Client: How does a small protein grip a site where a modest nonpolar patch lies among histidines, asparagines and positively charged side chains? My target is an ArsR family transcriptional regulator.

The target sequence: MPNDDVIQARGRALSSPVRLRILRLCLHAERTNKEIAEALELNPATALHHVRTLLGTGFLAAGTPRTGNRGAKEIPYRATGLSWKASLPEGTNMVFVETFLQEIEGLPPSDIEVVRMGLCLNEENRRILMDKLRAVFDDYALRGPDPDGTPTSLMLAHHRDRTSEKLSGDLTS

The starting minibinder: MDEPFVLDLEEFLEIAREYAREHGKEVKTLKEALEIIKEIFPDYDLYWNEEKQEVKLVLKEEQ

Backbone model:
Amino acid sequence: MPNDDVIQARGRALSSPVRLRILRLCLHAERTNKEIAEALELNPATALHHVRTLLGTGFLAAGTPRTGNRGAKEIPYRATGLSWKASLPEGTNMVFVETFLQEIEGLPPSDIEVVRMGLCLNEENRRILMDKLRAVFDDYALRGPDPDGTPTSLMLAHHRDRTSEKLSGDLTS
Amino acid sequence: MDEPFVLDLEEFLEIAREYAREHGKEVKTLKEALEIIKEIFPDYDLYWNEEKQEVKLVLKEEQ
């Protein structure tokens, strides 16, 4: 069980949409700082700063440096998977939502599949639903990339329906 | 990284301010911002260009 200082440092490291996007780029392939900077249109120094923050907190790991002449000092980075399992401070989830919104900005509707539903579950049935969804996510988290696969992203947000709560104090039962 | 980085004033202030905010601090002066950049990049030498308002980061020689 990591102590509170480690949890807070991890929370700070993930409280940046750009760092979450870096982790995504490094999830299924090793990427160098130059590749990260180019893909995200960042100054390479800015990218290196973020990479070092993620290295220092364990979310990225450095791979084997590439050999060669002057350019042999390239270090490829990969995501460790820690962001999937780590205990994080309350409030970190809103940065994930912000990152999602940035990632879908400008996508045509045909590139976005949406499921929207309203639910009214007691605690037992809420737990059963979330356990089923978690099991599906855990199963795919262990899956390696398909050789002919296309990168996709999935986010689930389940929240209390405060608006309906204001009106539904006495559901008929 | 073999090539030097060049950061204009806005870019390096943005890096310094984000870092300071994450550590519960404020950056009020150029000197403070430059000290933060040195902390972030201890393996680089910093060269300030007054005319262009830019900082150049050059990787220190390995020993």

Consultant: It has to cover the nonpolar surface while accommodating the polar groups around it. At the start, the binder's Phe5, Leu7, Ile15, Tyr19, Ile40, Phe41 and Tyr44 lie against the target's stretch from Asn43 to His49, and acidic side chains pair with the target's Arg19 and Arg52. Every structure and binding effect we discuss is computed, and none is measured.

Client: What happens with Val6 to Ile in the binder's first strand and Leu57 to Met in its third?

Consultant: That mutant comes out far ahead in the prediction. Position 6 keeps its backbone hydrogen bond to the target's Asn43, and position 57 still only grazes the target's Ala45. The binder's Ile15 gains contact with Ala45, while its Glu22 loses a backbone hydrogen bond to the target's Arg12. These small shifts hardly explain the gain. Both swaps enter the baseline, the best design so far.

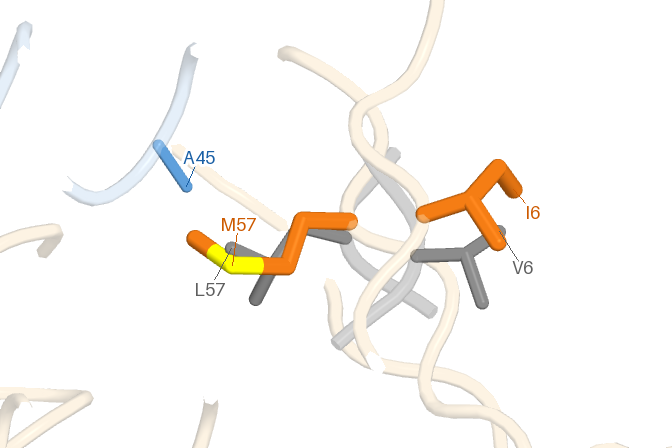
Val6 to Ile and Leu57 to Met with target Ala45, showing old side chains in gray, new ones in orange and target residues in blue. In every panel, a dashed line is a polar contact in that particular model; a bond that most other predictions lack is treated as absent in the text.

Client: What about Leu7 to Gln and Tyr44 to Phe in the strands, with Glu11 to Gln and Glu22 to Arg in the first helix?

Consultant: The predicted effect is strongly negative, and no reliable complex emerges. In the baseline, Leu7 and Tyr44 cover the target's Ala45 and Leu48, Glu11 hydrogen-bonds to its Asn43, and Glu22 pairs with its Arg19. Reversing that charge could cause repulsion, but no swap is isolated.

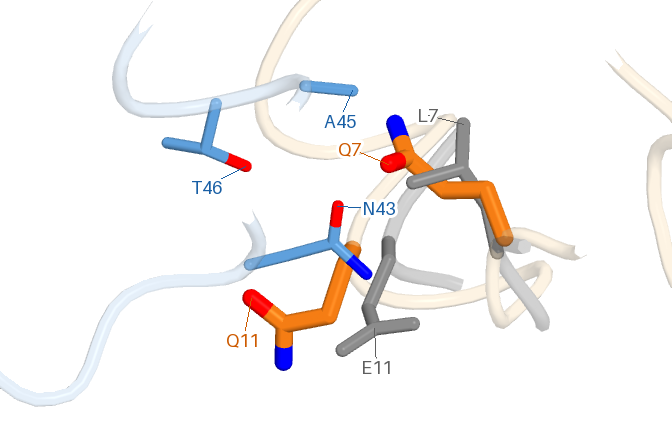
Leu7 to Gln and Glu11 to Gln, overlaid on the baseline pose beside target Asn43, Ala45 and Thr46.

Client: And Glu18 to Arg with Tyr19 to Leu, both in the first helix?

Consultant: They are predicted to impair binding greatly. Glu18 starts near the target's Ser16 and His50, and Tyr19 rests on its His49. The mutant sits differently, with Arg18 hydrogen-bonded to the backbone of target Ala141 and close to the like charge of target Arg78, which Leu19 only skims.

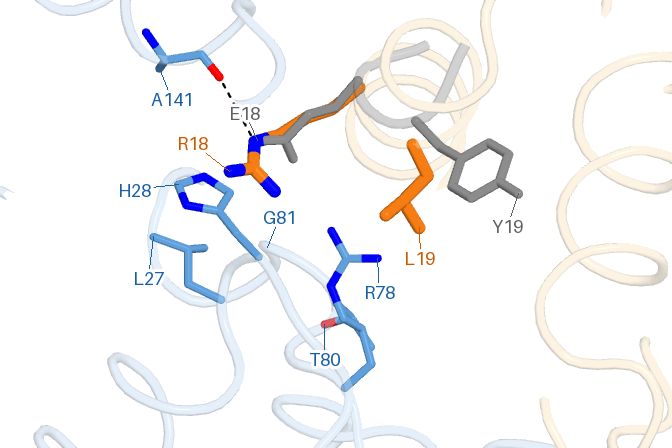
Glu18 to Arg and Tyr19 to Leu near target Arg78, Thr80 and Ala141, with the old binder overlaid on the new pose.

Client: Suppose Phe5 to Tyr, Ile6 to Val, Tyr19 to Glu and Asp43 to Phe come together?

Consultant: The set is computed to be highly unfavorable, with no trustworthy pose. It adds a hydroxyl to the ring covering the target's Pro44, Ala45 and Leu48, takes a ring off its His49, and removes the loop carboxylate paired with its Arg52. Any of these could contribute.

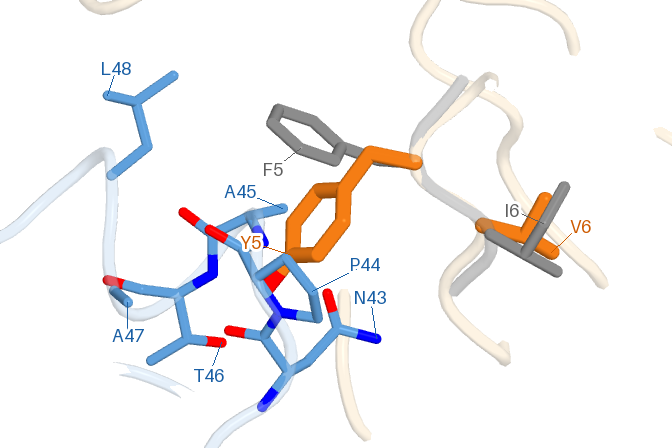
Phe5 to Tyr and Ile6 to Val, overlaid on the baseline pose beside target Asn43 through Leu48.

Client: How do Ile6 to Met, Leu7 to Ile, Glu18 to Arg and Tyr44 to Phe fare?

Consultant: They come out far behind in the prediction, and the binder's placement is uncertain. Three fairly conservative swaps alter residues that meet the target's Asn43, Ala45 and Leu48. Arg18 would bring positive charge near the target's Arg19, a plausible but unproven cause.

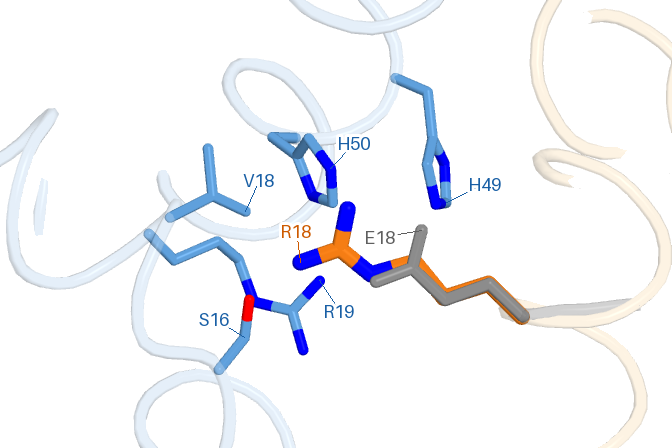
Glu18 to Arg, overlaid on the baseline pose near target Ser16, Arg19 and His50.

Client: What of Glu18 to Ile with Phe41 to Leu, in the loop after the second helix?

Consultant: This pair is predicted to diminish binding sharply, leaving no dependable pose. Glu18 is peripheral in the baseline, whereas Phe41 spans the target's Leu48 and His49. Leucine may be too small to replace that ring, though losing the acid could also matter.

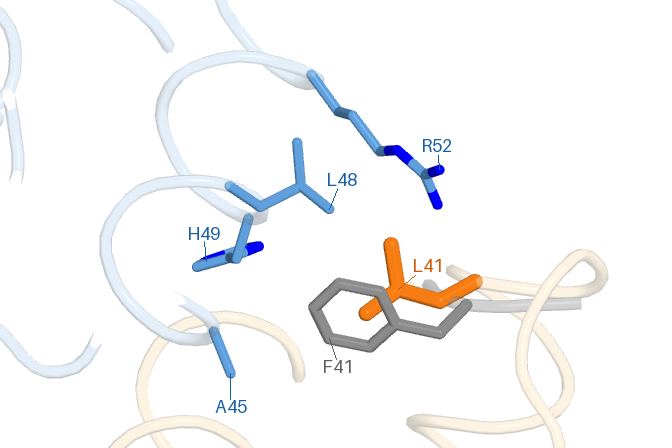
Phe41 to Leu, overlaid on the baseline pose by target Ala45, Leu48, His49 and Arg52.

Client: And Phe5 to Leu, in the first strand, with Glu11 to Asp?

Consultant: The predicted effect is large and negative. Leu5 keeps the target's Ala45 but lets go of Pro44 and Leu48, and the shorter Asp11 loses the hydrogen bond to its Asn43. The binder's Phe41 gains contact with target Arg52, apparently too little to offset the lost reach.

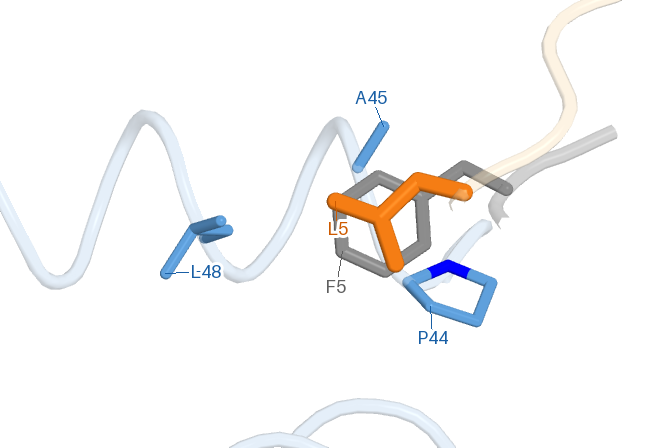
Phe5 to Leu beside target Pro44, Ala45 and Leu48.

Client: What does Tyr19 to Ile do alone?

Consultant: It is predicted to impair binding severely. Ile19 still meets the target's His49, but the binder's Ile15 and Ile40 lose that histidine. Glu11 also stops resting on target Asn43, while Phe41 picks up target Arg52. I infer that tyrosine's flat ring organizes the packing around His49 in a way a short, branched chain cannot.

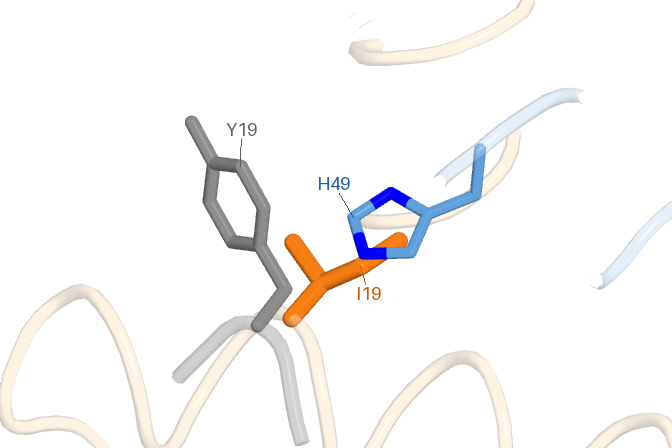
Tyr19 to Ile beside target His49.

Client: And Glu3 to Lys, near the binder's amino terminus?

Consultant: It comes out far behind in the prediction, without a credible docking. Glu3 only brushes the target's Arg70, but charges act at a distance, so lysine may turn attraction into repulsion.

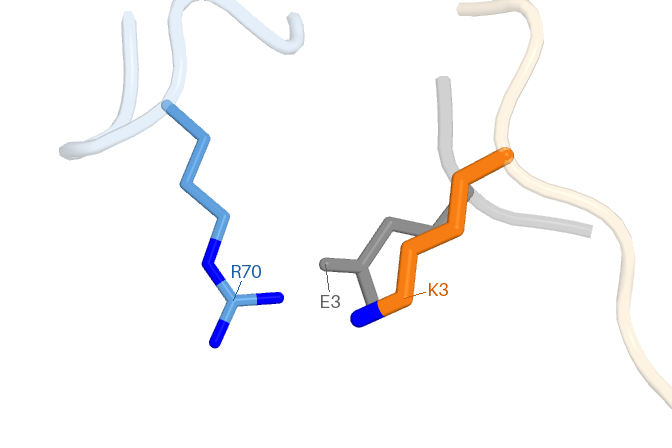
Glu3 to Lys, overlaid on the baseline pose near target Arg70.

Client: How about Phe5 to Asn?

Consultant: That swap is computed to be very unfavorable, and no clear pose remains. Phenylalanine covers the target's Pro44, Ala45 and Leu48, all nonpolar. A small amide probably covers less, and burying it sacrifices hydrogen bonds to water.

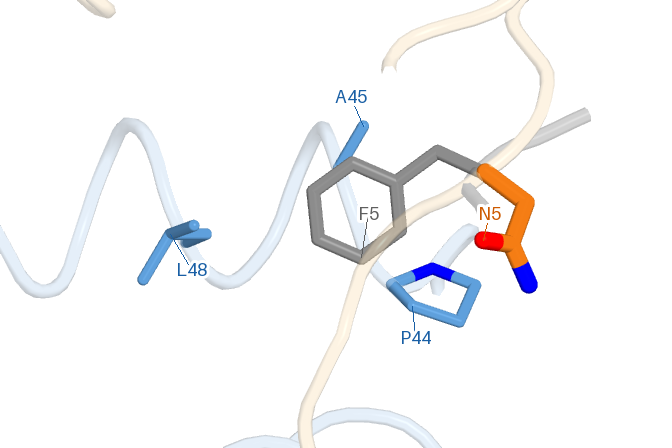
Phe5 to Asn with target Pro44, Ala45 and Leu48.

Client: What follows from Asp2 to Glu, Asp8 to Lys, His23 to Glu and Ile37 to Met?

Consultant: Predicted binding is essentially unchanged, so the baseline stays. Before and after, position 2 skims the target's Ala72 and Lys73, position 23 skims its Arg12, and positions 8 and 37 have no lasting partner on it. Such marginal roles may explain the tolerance.

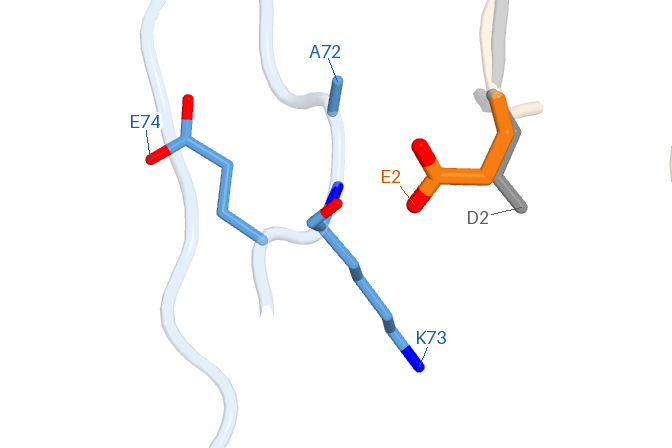
Asp2 to Glu near target Ala72, Lys73 and Glu74.

Client: And Pro42 to Thr, in the loop following the second helix?

Consultant: The predicted effect is negative. Proline's faint contact with the target's Arg52 disappears. Because proline restricts the backbone, it may also hold its neighbors Phe41 and Asp43 in place against the target.

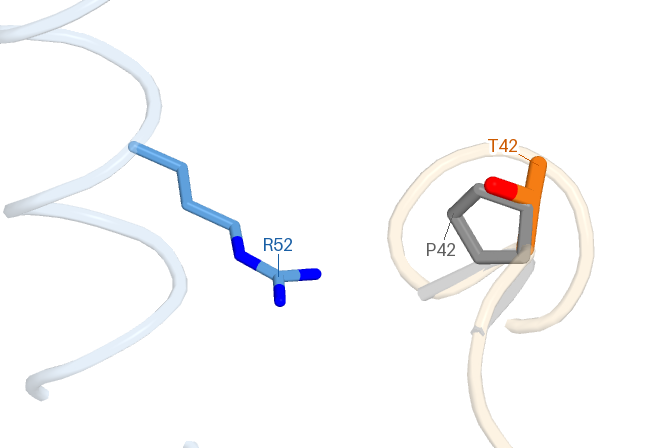
Pro42 to Thr near target Arg52.

Client: What if Asp2 to Glu is paired with Leu9 to Lys, in the first helix?

Consultant: The mutant is predicted to diminish binding greatly. Glu2 settles against the target's Ala72, but the binder's Ile15 loses target Ala45. Position 9 makes no persistent target contact either way, so the contacts leave the size of the loss unexplained.

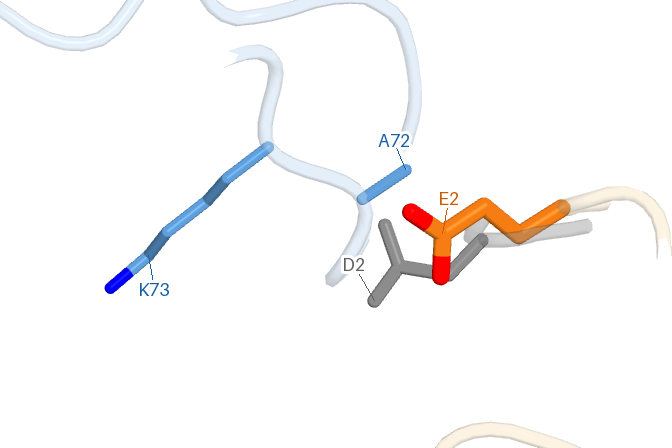
Asp2 to Glu beside target Ala72 and Lys73.

Client: How does Glu3 to Asp with Ile6 to Thr turn out?

Consultant: Far behind in the prediction. Asp3 no longer reaches the target's Arg70, Thr6 retains the backbone bond to its Asn43, and the binder's Met1 gains a backbone hydrogen bond with target Lys73. A shorter acid or a more polar strand might be responsible, but the contacts do not settle it.

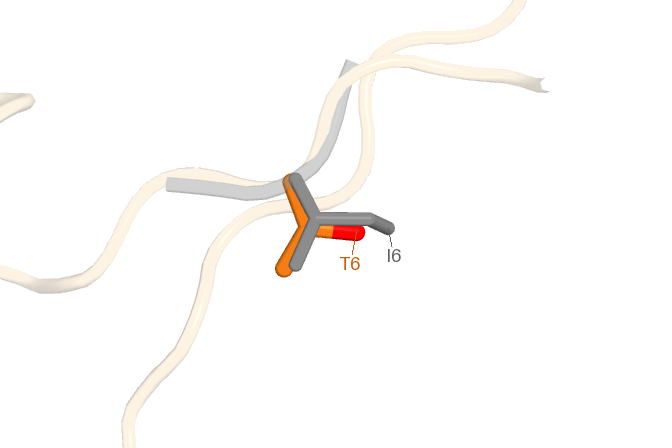
Ile6 to Thr, with no target residue near enough to draw.

Client: What about Ile15 to Leu, in the first helix?

Consultant: It is predicted to improve binding and joins the baseline. Leu15 keeps the target's Thr46 and His49 and gives up Ala45, which the binder's Phe41 now covers. Leucine branches farther from the backbone and generally suits helices better, so it may let this cluster fit more comfortably.

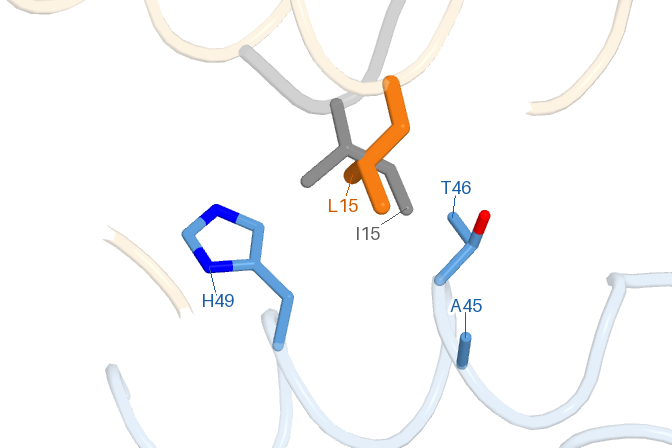
Ile15 to Leu beside target Ala45, Thr46 and His49.

Client: And Met1 to Glu, Pro4 to Glu, Lys31 to Glu and Leu46 to Val?

Consultant: Together they are predicted to boost binding, and all are carried forward. Where Met1 grazes the target's Lys73, Glu1 lies against its Ala72, and the binder's Met57 closes onto target Ala45. The other swaps, in the first two strands and second helix, make no regular target contact. Added negative charge may suit this basic site, but no single swap earns the credit.

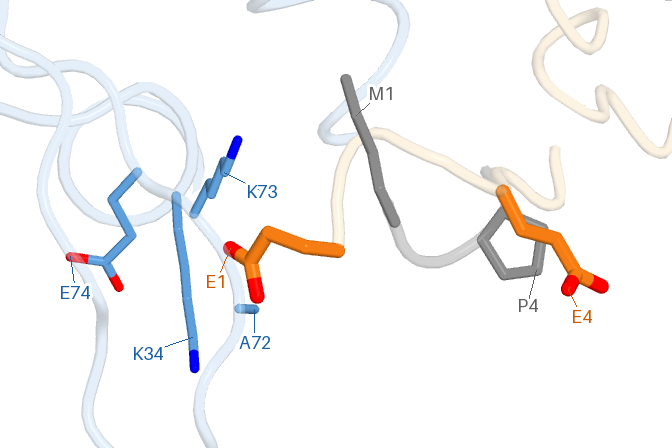
Met1 to Glu and Pro4 to Glu near target Lys34, Ala72 and Lys73, with the old binder overlaid on the new pose.

Client: What does Leu9 to Lys do alongside Glu14 to Lys?

Consultant: The prediction is about level, and neither is kept. Both helix positions stay clear of the target. Added positive charge is therefore not always costly, and the earlier loss involving Lys9 seems to depend on context.

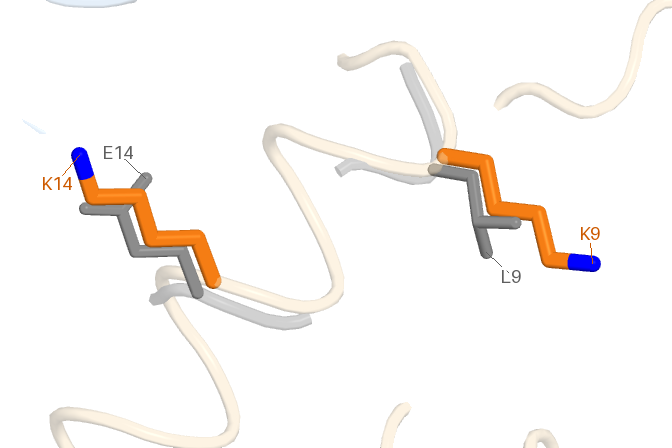
Leu9 to Lys and Glu14 to Lys, with no target residue near enough to draw.

Client: And Glu39 to Ile, in the second helix, with Met57 to Leu?

Consultant: The computed effect is roughly neutral, leaving the baseline as it is. Position 39 remains off the interface, and Leu57 eases away from the target's Ala45. Phe41 loses target His49 and Tyr44 loses target Leu48, without evident cost. Methionine thus appears dispensable in this combination.

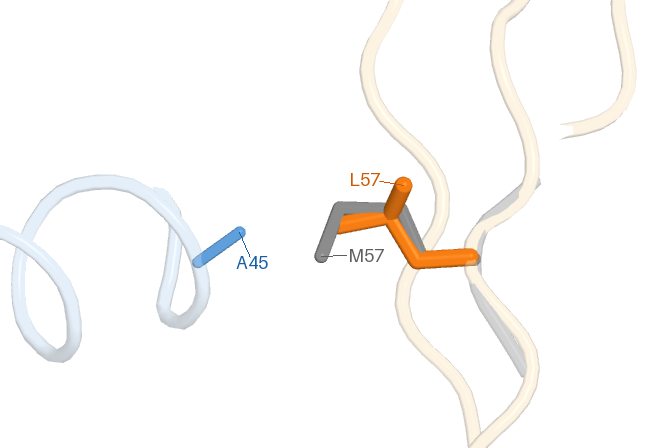
Met57 to Leu beside target Ala45.

Client: How about Leu7 to Val with Glu11 to Asp?

Consultant: That pair is computed to be unfavorable. Both new residues touch the target's Asn43, but Val7 loses its Ala45, and Asp11 lacks glutamate's hydrogen bond. Each side chain is a carbon shorter, so either may fall short.

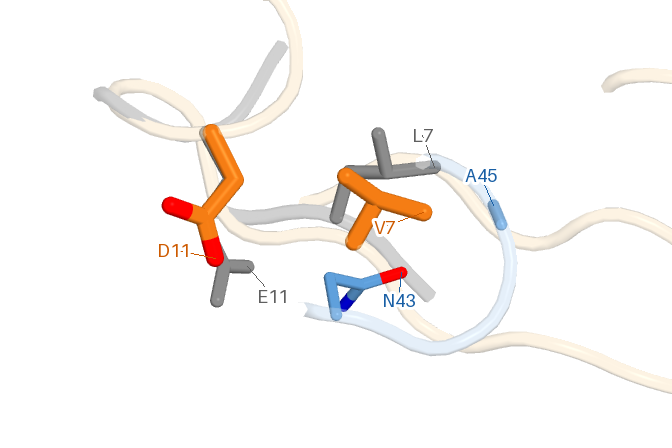
Leu7 to Val and Glu11 to Asp beside target Asn43 and Ala45.

Client: Which design is best overall?

Consultant: The one carrying Met1 to Glu, Pro4 to Glu, Val6 to Ile, Ile15 to Leu, Lys31 to Glu, Leu46 to Val and Leu57 to Met. It comes out far ahead of the start in the prediction, with a confidently modelled interface.

Its sequence: EDEEFILDLEEFLELAREYAREHGKEVKTLEEALEIIKEIFPDYDVYWNEEKQEVKMVLKEEQ

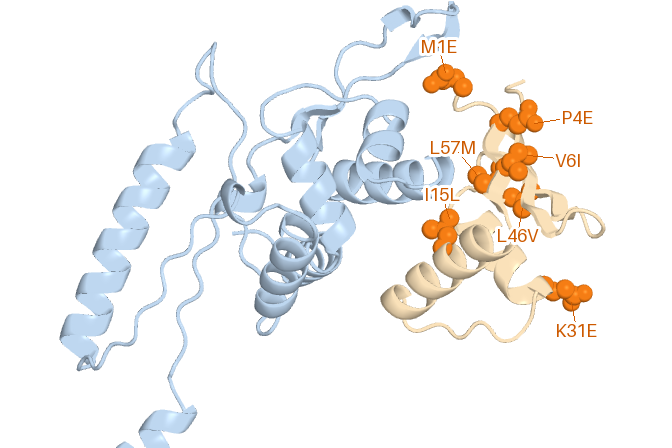
The whole final complex, with the target pale blue, the binder pale orange and side chains that differ from the start as orange spheres.

Client: So what does this target want from a binder?

Consultant: The predictions favor broad nonpolar cover of the target's helix from Pro44 to His49. The binder supplies aromatic rings at Phe5, Phe41 and Tyr44 around target Leu48, and at Tyr19 against target His49. Aliphatic chains fill in, with Leu7 and Met57 on target Ala45, and Leu15 and Ile40 on His49. Within this core, single swaps support phenylalanine at 5, leucine at 15 and tyrosine at 19 most directly.

Around it, they favor polar partners with enough reach: Glu11 and the backbone of Ile6 for the target's Asn43, Glu22 for its Arg19, Asp43 for its Arg52, and Glu3 near its Arg70. They also favor keeping Pro42 in the binder's loop. They weigh against replacing core rings with smaller or polar groups, shortening the side chains at 7 and 11, and placing positive charge opposite the target's arginines.